Scientist: The site on our target, a DUF448 domain-containing protein, mixes arginine and lysine with acidic and nonpolar residues. How should a helical minibinder balance charge pairing against packing there?

The target is: MAPRPSKTEPATRRCALTGERLPPDRLIRFRIEADGRLLADPRRALGGRGLWLKPERALLVRLGEEKSAERRALARAAKRMVRLEADFLAAWEQDYRAWCADLRGRVVPAQNKQGETPLMRRLALAEFGLAGLAGIER

The starting binder is: MSIKELEKLIKKYEKIVDILYAIVGKSDSNPKIPKSTQQKIFQKMEKKSKYSFKKIFKYEKELKEAKQ

Co-folded model of the target and the binder:
Amino acid sequence: MAPRPSKTEPATRRCALTGERLPPDRLIRFRIEADGRLLADPRRALGGRGLWLKPERALLVRLGEEKSAERRALARAAKRMVRLEADFLAAWEQDYRAWCADLRGRVVPAQNKQGETPLMRRLALAEFGLAGLAGIER
Amino acid sequence: MSIKELEKLIKKYEKIVDILYAIVGKSDSNPKIPKSTQQKIFQKMEKKSKYSFKKIFKYEKELKEAKQ
């Protein structure tokens, strides 16, 4: 039986930390570098295999804990040991803040064209990810 | 192999993985260790972890089948 085209099925991704399947717009994308570091890749500019995480700060903080079940789950999903720097949450939050700022500056001029644009949708997704990383309830 | 034996083996290898992560974390957080040395330590710990992850994946598959 031939696999169905992805366009005809609801797109879901599995959160690497919890195993929960969610739409991609409820997750944030990460990429593992050759040196093992986990980097946020919200623009999908880094090629290769992506990992998807729920943007919930309380969940993400657990990655830094000693004997973290979430870090082991991440390694299962990545199929390799995953390396986290001491300031990983701050770095990810800063990346998202910069992305949101860039998109917001571009969205304001586009609003004169009326109606929702792909750029407005991207900003909404970026703000969702940032809120989760920063622990801001929405 | 019984469900209890499989769970015990999974926990055994998870403890080994946690030790390897602790070594990497101690290395990465020490500013006196050159970055090239930190990378070599990570590569060594990652290589050691592959056997433990292989065992974890095997036993988790067997555990799932035993619970069916």

Colleague: Every structure and outcome here is computed, and none has experimental support. Each trial is compared with the current lead, initially the starting binder.

Scientist: Does tyrosine in place of Glu46, on the binder's second helix, improve or worsen binding?

Colleague: It is predicted to worsen it. Glu46 packs against the target's Arg80 and Met81 and forms a salt bridge with Arg80. Tyrosine keeps only the Arg80 packing, and new contacts elsewhere apparently cannot compensate.

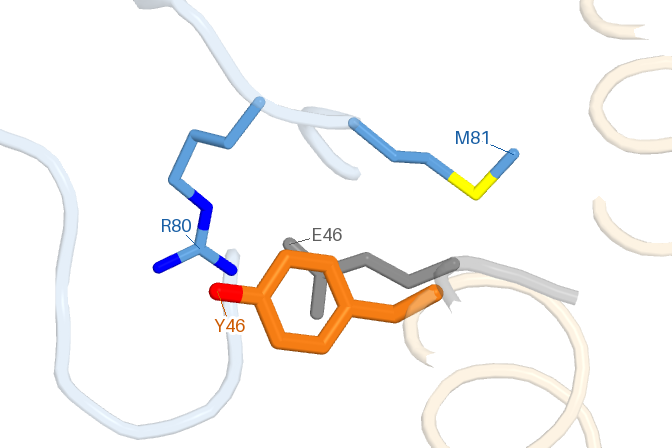
Tyrosine in place of Glu46 near Arg80 and Met81, with the old side chain gray, the new one orange and target residues blue. The close-ups each come from a single predicted structure, whose polar contacts are dashed; the discussion ignores those that don't recur across predictions.

Scientist: Would switching to glycine in place of Glu14, on the first helix, improve our hit?

Colleague: No, the predicted change is lateral. Glycine gives up both packing and a salt bridge with the target's Arg72, so that pairing seems dispensable.

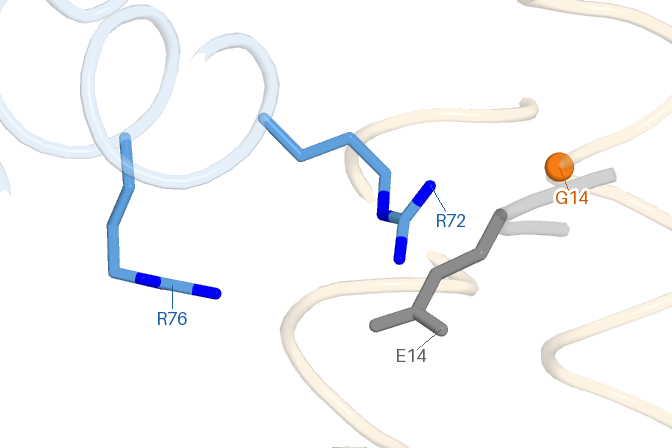
Glycine in place of Glu14, with the target's Arg72 and Arg76.

Scientist: Do glutamine in place of Asp18, on the first helix, and glutamate in place of Phe42, on the second, weaken or strengthen the grip?

Colleague: They weaken the predicted grip greatly, leaving no reliable bound arrangement. In the current lead, Asp18 touches the target's Lys67 and pairs with Arg72, while Phe42 lies against its Asp35, Gly36, Met81 and Arg83. A charge and a ring disappear together, so neither can be singled out.

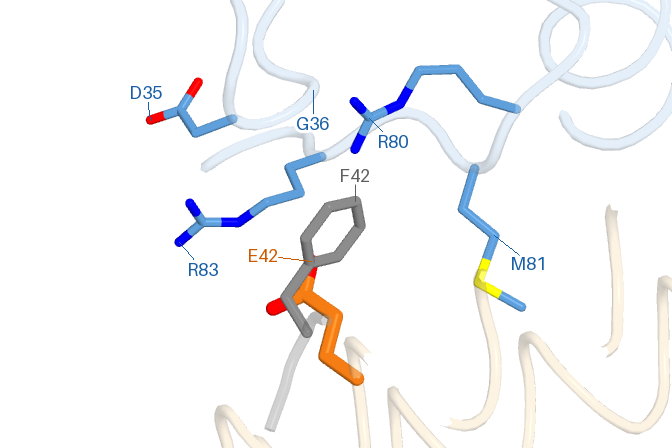
Glutamate in place of Phe42, with the target's Asp35, Gly36, Met81 and Arg83.

Scientist: Is the interaction likely to be reinforced by tyrosine in place of Asp18?

Colleague: No, the prediction has it undermined. Tyrosine still touches the target's Lys67 but cannot form the Arg72 salt bridge. The binder's Glu14 and Val17 also leave Arg72, suggesting that Asp18 helps hold this stretch against it.

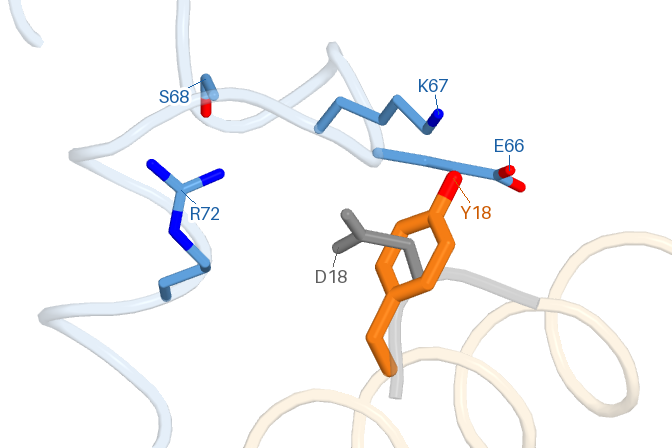
Tyrosine in place of Asp18, with the target's Lys67 and Arg72.

Scientist: Does glutamine in place of Phe42 cost us anything?

Colleague: Yes, a great deal of predicted binding, and no convincing complex emerges. A flexible, polar amide probably cannot cover the target's Met81 and its neighbours as the flat, nonpolar ring does.

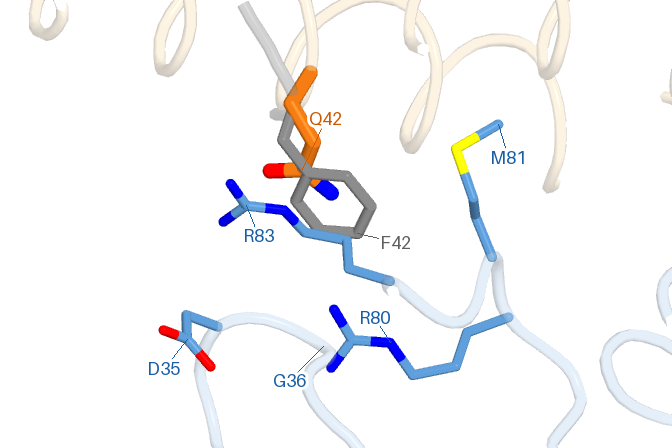
Glutamine in place of Phe42, with the target's Asp35, Gly36, Met81 and Arg83.

Scientist: Suppose we have arginine in place of Phe42. What happens?

Colleague: Predicted binding weakens sharply, again with no dependable placement. Arginine is large, but it would bring positive charge beside the target's Arg83 where the ring sits. Bulk alone seems insufficient.

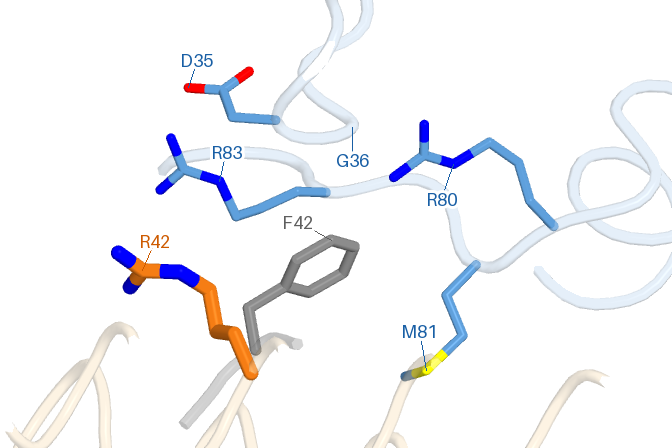
Arginine in place of Phe42, with the target's Asp35, Gly36, Met81 and Arg83.

Scientist: Is valine in place of Ile56, on the second helix, better or worse for binding?

Colleague: Neither; it looks neutral in the prediction. Neither side chain touches the target consistently, so trimming a carbon plausibly matters little.

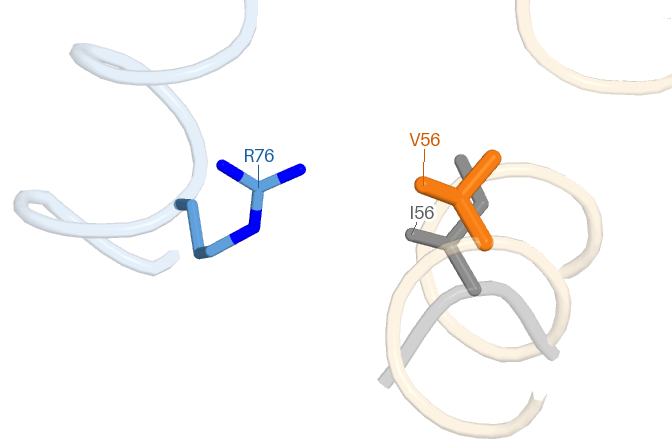
Valine in place of Ile56, with the target's Arg76.

Scientist: Would tryptophan in place of Glu46, with glutamine in place of Glu60 farther along that helix, improve on the current lead?

Colleague: No, a large setback is predicted. Tryptophan rests on the target's Arg80 but loses the salt bridge and the Met81 contact. Gln60 only grazes Arg76, with which Glu60 pairs. Removing acids opposite arginines is a likely cause, though each replacement's share is unknown.

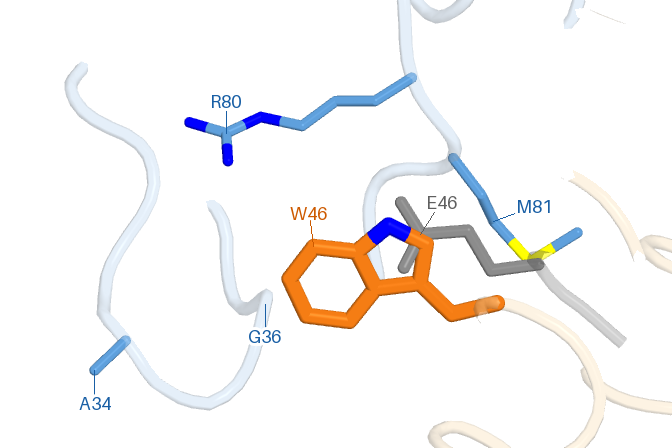
Tryptophan in place of Glu46, with the target's Arg80 and Met81.

Scientist: Does alanine in place of Glu14 loosen or tighten the grip?

Colleague: The modelled grip is essentially unchanged. Alanine keeps the packing against the target's Arg72 without the salt bridge. As with glycine, the charge appears optional.

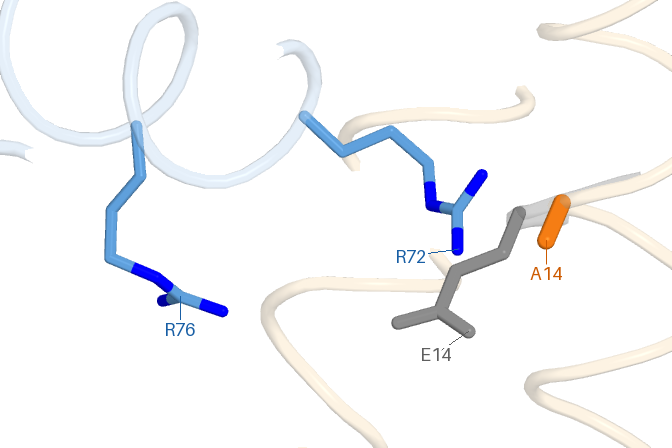
Alanine in place of Glu14, with the target's Arg72 and Arg76.

Scientist: Is aspartate in place of Glu60 likely to reinforce the interaction?

Colleague: Yes, it is predicted to, and this becomes the current lead. The shorter acid keeps the salt bridge with the target's Arg76. The binder's Leu20, Tyr21 and Phe42 gain packing on the target's Met81, Ala75 and Val82, respectively. Some contacts go, including the binder's Glu14 salt bridge and Val17 packing with Arg72. The shorter reach may let the helices settle differently.

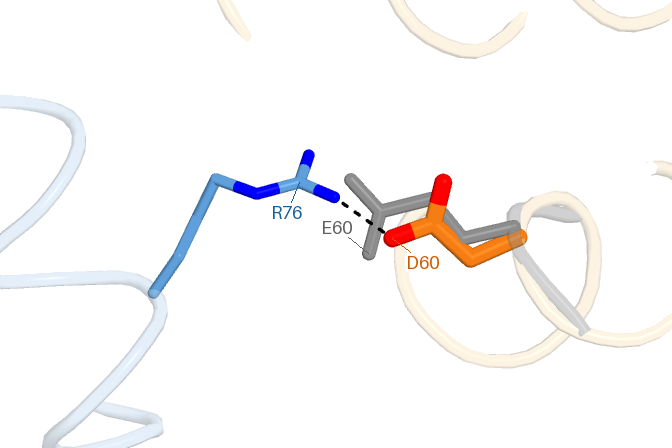
Aspartate in place of Glu60 near the target's Arg76, with the old binder laid onto the new pose.

Scientist: Is there any cost to aspartate in place of Glu46?

Colleague: No, predicted binding holds. Aspartate packs against the target's Arg80 and Met81, pairs with Arg80 and adds a hydrogen bond to the Met81 backbone, while the binder's Phe53 loses Met81. Either acid seems to suit, and Glu46 stays.

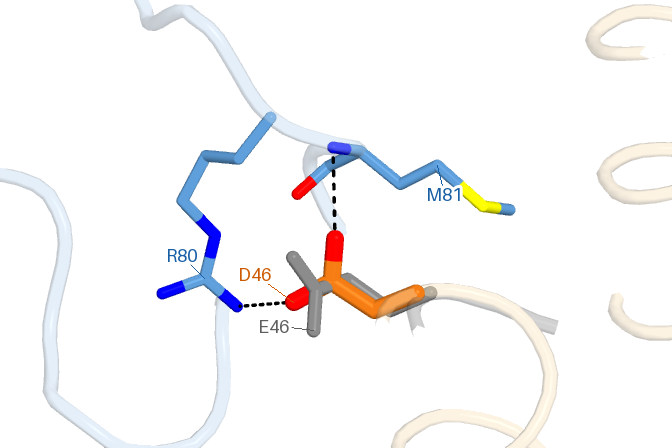
Aspartate in place of Glu46, with the target's Arg80 and Met81.

Scientist: What would proline in place of Asp18 do, together with arginine in place of Gln38 on the second helix?

Colleague: Binding is expected to weaken greatly, and no trustworthy pose results. Proline removes the acid facing the target's Arg72 and can disrupt a helix. Gln38 only brushes the target's Arg83, which an arginine might repel. Either could contribute.

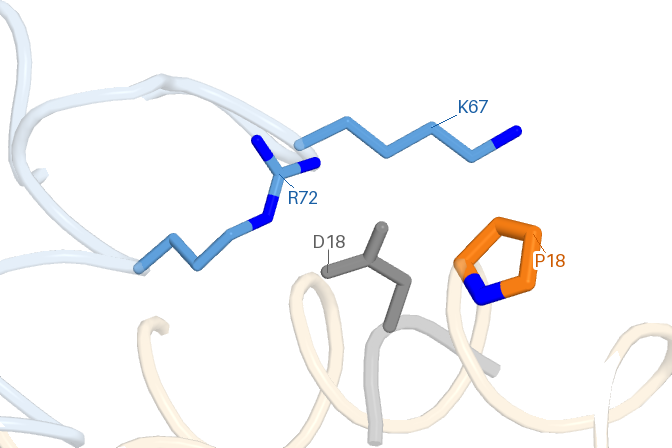
Proline in place of Asp18 near the target's Lys67 and Arg72, with the variant laid onto the earlier design's pose.

Scientist: Does phenylalanine in place of Val24, on the first helix, help or hurt binding?

Colleague: It is predicted to hurt badly, with the binder's placement left uncertain. Valine just skims the target's Met81. A ring may be too large for that space, though the contacts don't establish this.

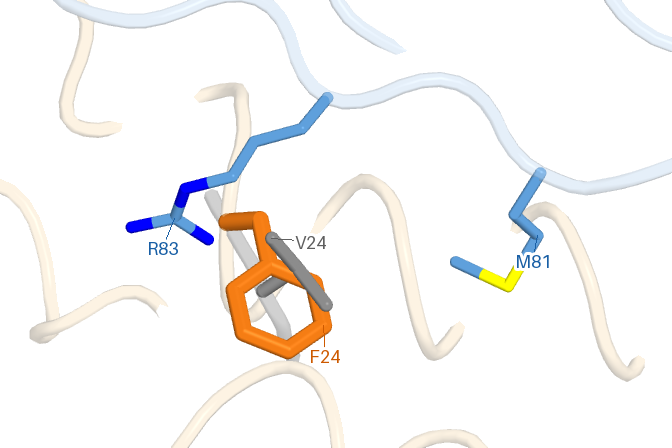
Phenylalanine in place of Val24 near the target's Met81 and Arg83, with the variant laid onto the earlier design's pose.

Scientist: With Asp60 now present, would tyrosine in place of Glu46 be an upgrade?

Colleague: No, it is a predicted setback. Tyrosine again packs on the target's Arg80 while giving up the salt bridge and Met81, so the mismatch seems to persist.

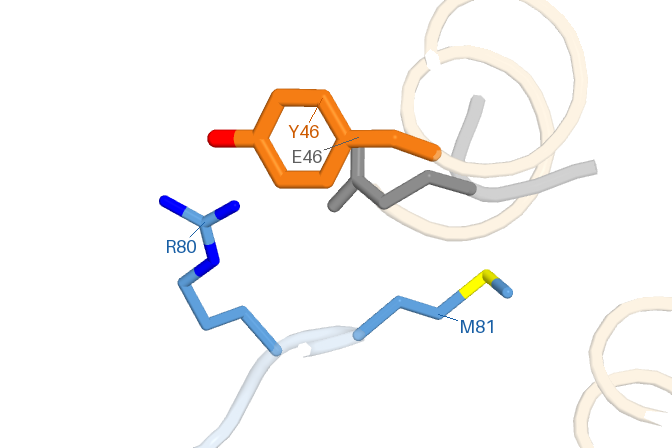
Tyrosine in place of Glu46, with the target's Arg80 and Met81.

Scientist: How does the grip respond to tyrosine in place of Asp28, on the first helix, plus arginine in place of Gln39, on the second?

Colleague: The predicted grip strengthens, making this the current lead. Previously, Asp28 pairs with the target's Arg83, and Gln39 hydrogen-bonds to Arg83 and the Asp35 backbone. Now Tyr28 packs on the target's Leu84 and Glu85, while Arg39 pairs with Glu85 and lies against Arg83 despite their like charges. The binder's Lys35 also pairs with the target's Asp87. Reaching this acidic stretch probably helps, but neither replacement can take sole credit.

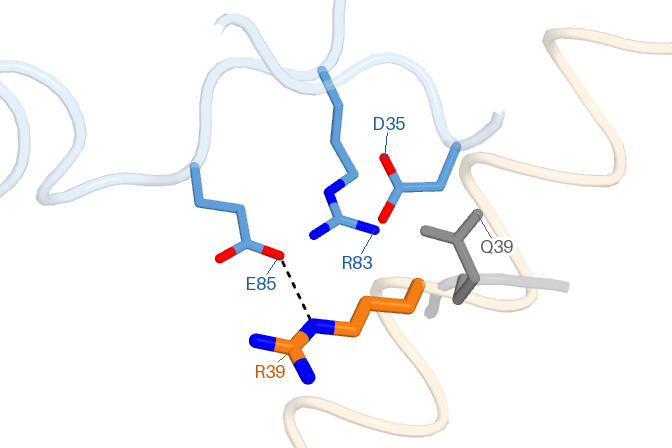
Arginine in place of Gln39, with the target's Asp35, Arg83 and Glu85.

Scientist: Is alanine in place of Phe42 likely to reinforce the interaction?

Colleague: No, it is severely undermined in the prediction, which yields no credible complex. The ring now covers the target's Met81, Val82 and Arg83, and a methyl group presumably leaves a gap.

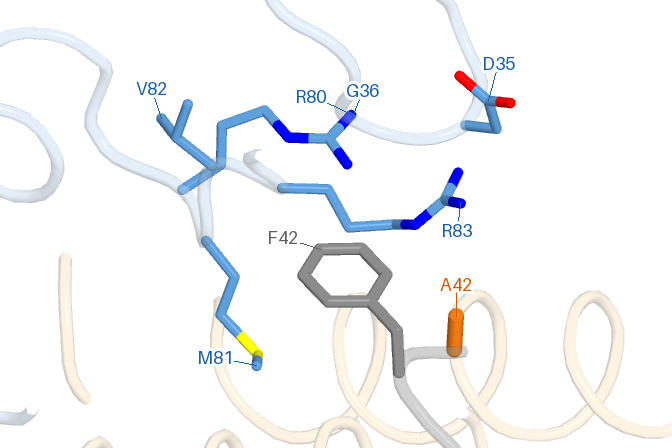
Alanine in place of Phe42, with the target's Met81, Val82 and Arg83.

Scientist: Do we lose anything with phenylalanine in place of Tyr21, on the first helix, and histidine in place of Phe42?

Colleague: Yes, much predicted binding is lost, and the pose is unresolved. Tyr21 packs against the target's Arg71, Ala75 and Met81 and hydrogen-bonds to the Val82 backbone. Phenylalanine lacks its hydroxyl, while histidine offers a smaller, more polar ring at 42. Their effects cannot be separated.

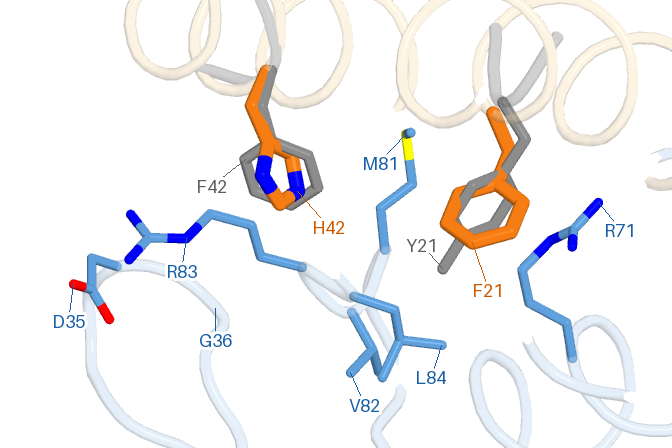
Phenylalanine in place of Tyr21 and histidine in place of Phe42 near the target's Arg71, Met81 and Val82, with the variant laid onto the earlier design's pose.

Scientist: Suppose the second helix has tyrosine in place of Phe57. What then?

Colleague: Little change is predicted, so Phe57 stays. Both rings pack on the target's Lys79, and the hydroxyl seems to add nothing.

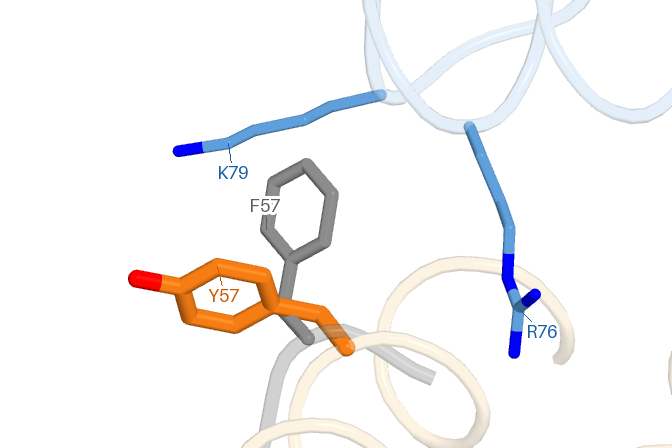
Tyrosine in place of Phe57, with the target's Arg76 and Lys79.

Scientist: Which design comes out best overall?

Colleague: The one carrying Tyr28, Arg39 and Asp60, whose predicted binding is far better than the starting binder's, with a confidently modelled interface.

Its sequence is: MSIKELEKLIKKYEKIVDILYAIVGKSYSNPKIPKSTQRKIFQKMEKKSKYSFKKIFKYDKELKEAKQ

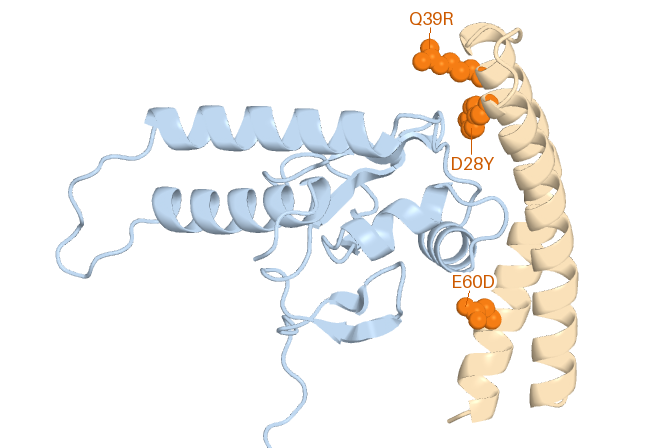
The final complex, with the target pale blue, the binder pale orange and side chains that differ from the start as orange spheres.

Scientist: What does this target want from a binder?

Colleague: The predictions favor nonpolar cover around the target's Met81, with complementary charges nearby. The binder's Phe42 is central, joined by Tyr21, Leu20 and Phe53. Acids suit binder positions 18 and 60, facing Arg72 and Arg76, with aspartate preferred at 60. Either acid suits 46, beside Arg80, although the final model shows only packing there. Tyr28 and Arg39 are favored together, reaching the target's Leu84 and Glu85. Binder positions 14, 56 and 57 tolerate the replacements tried. The predictions argue against small or polar side chains at 42, large rings at 18, 24 or 46, and probably proline in the first helix.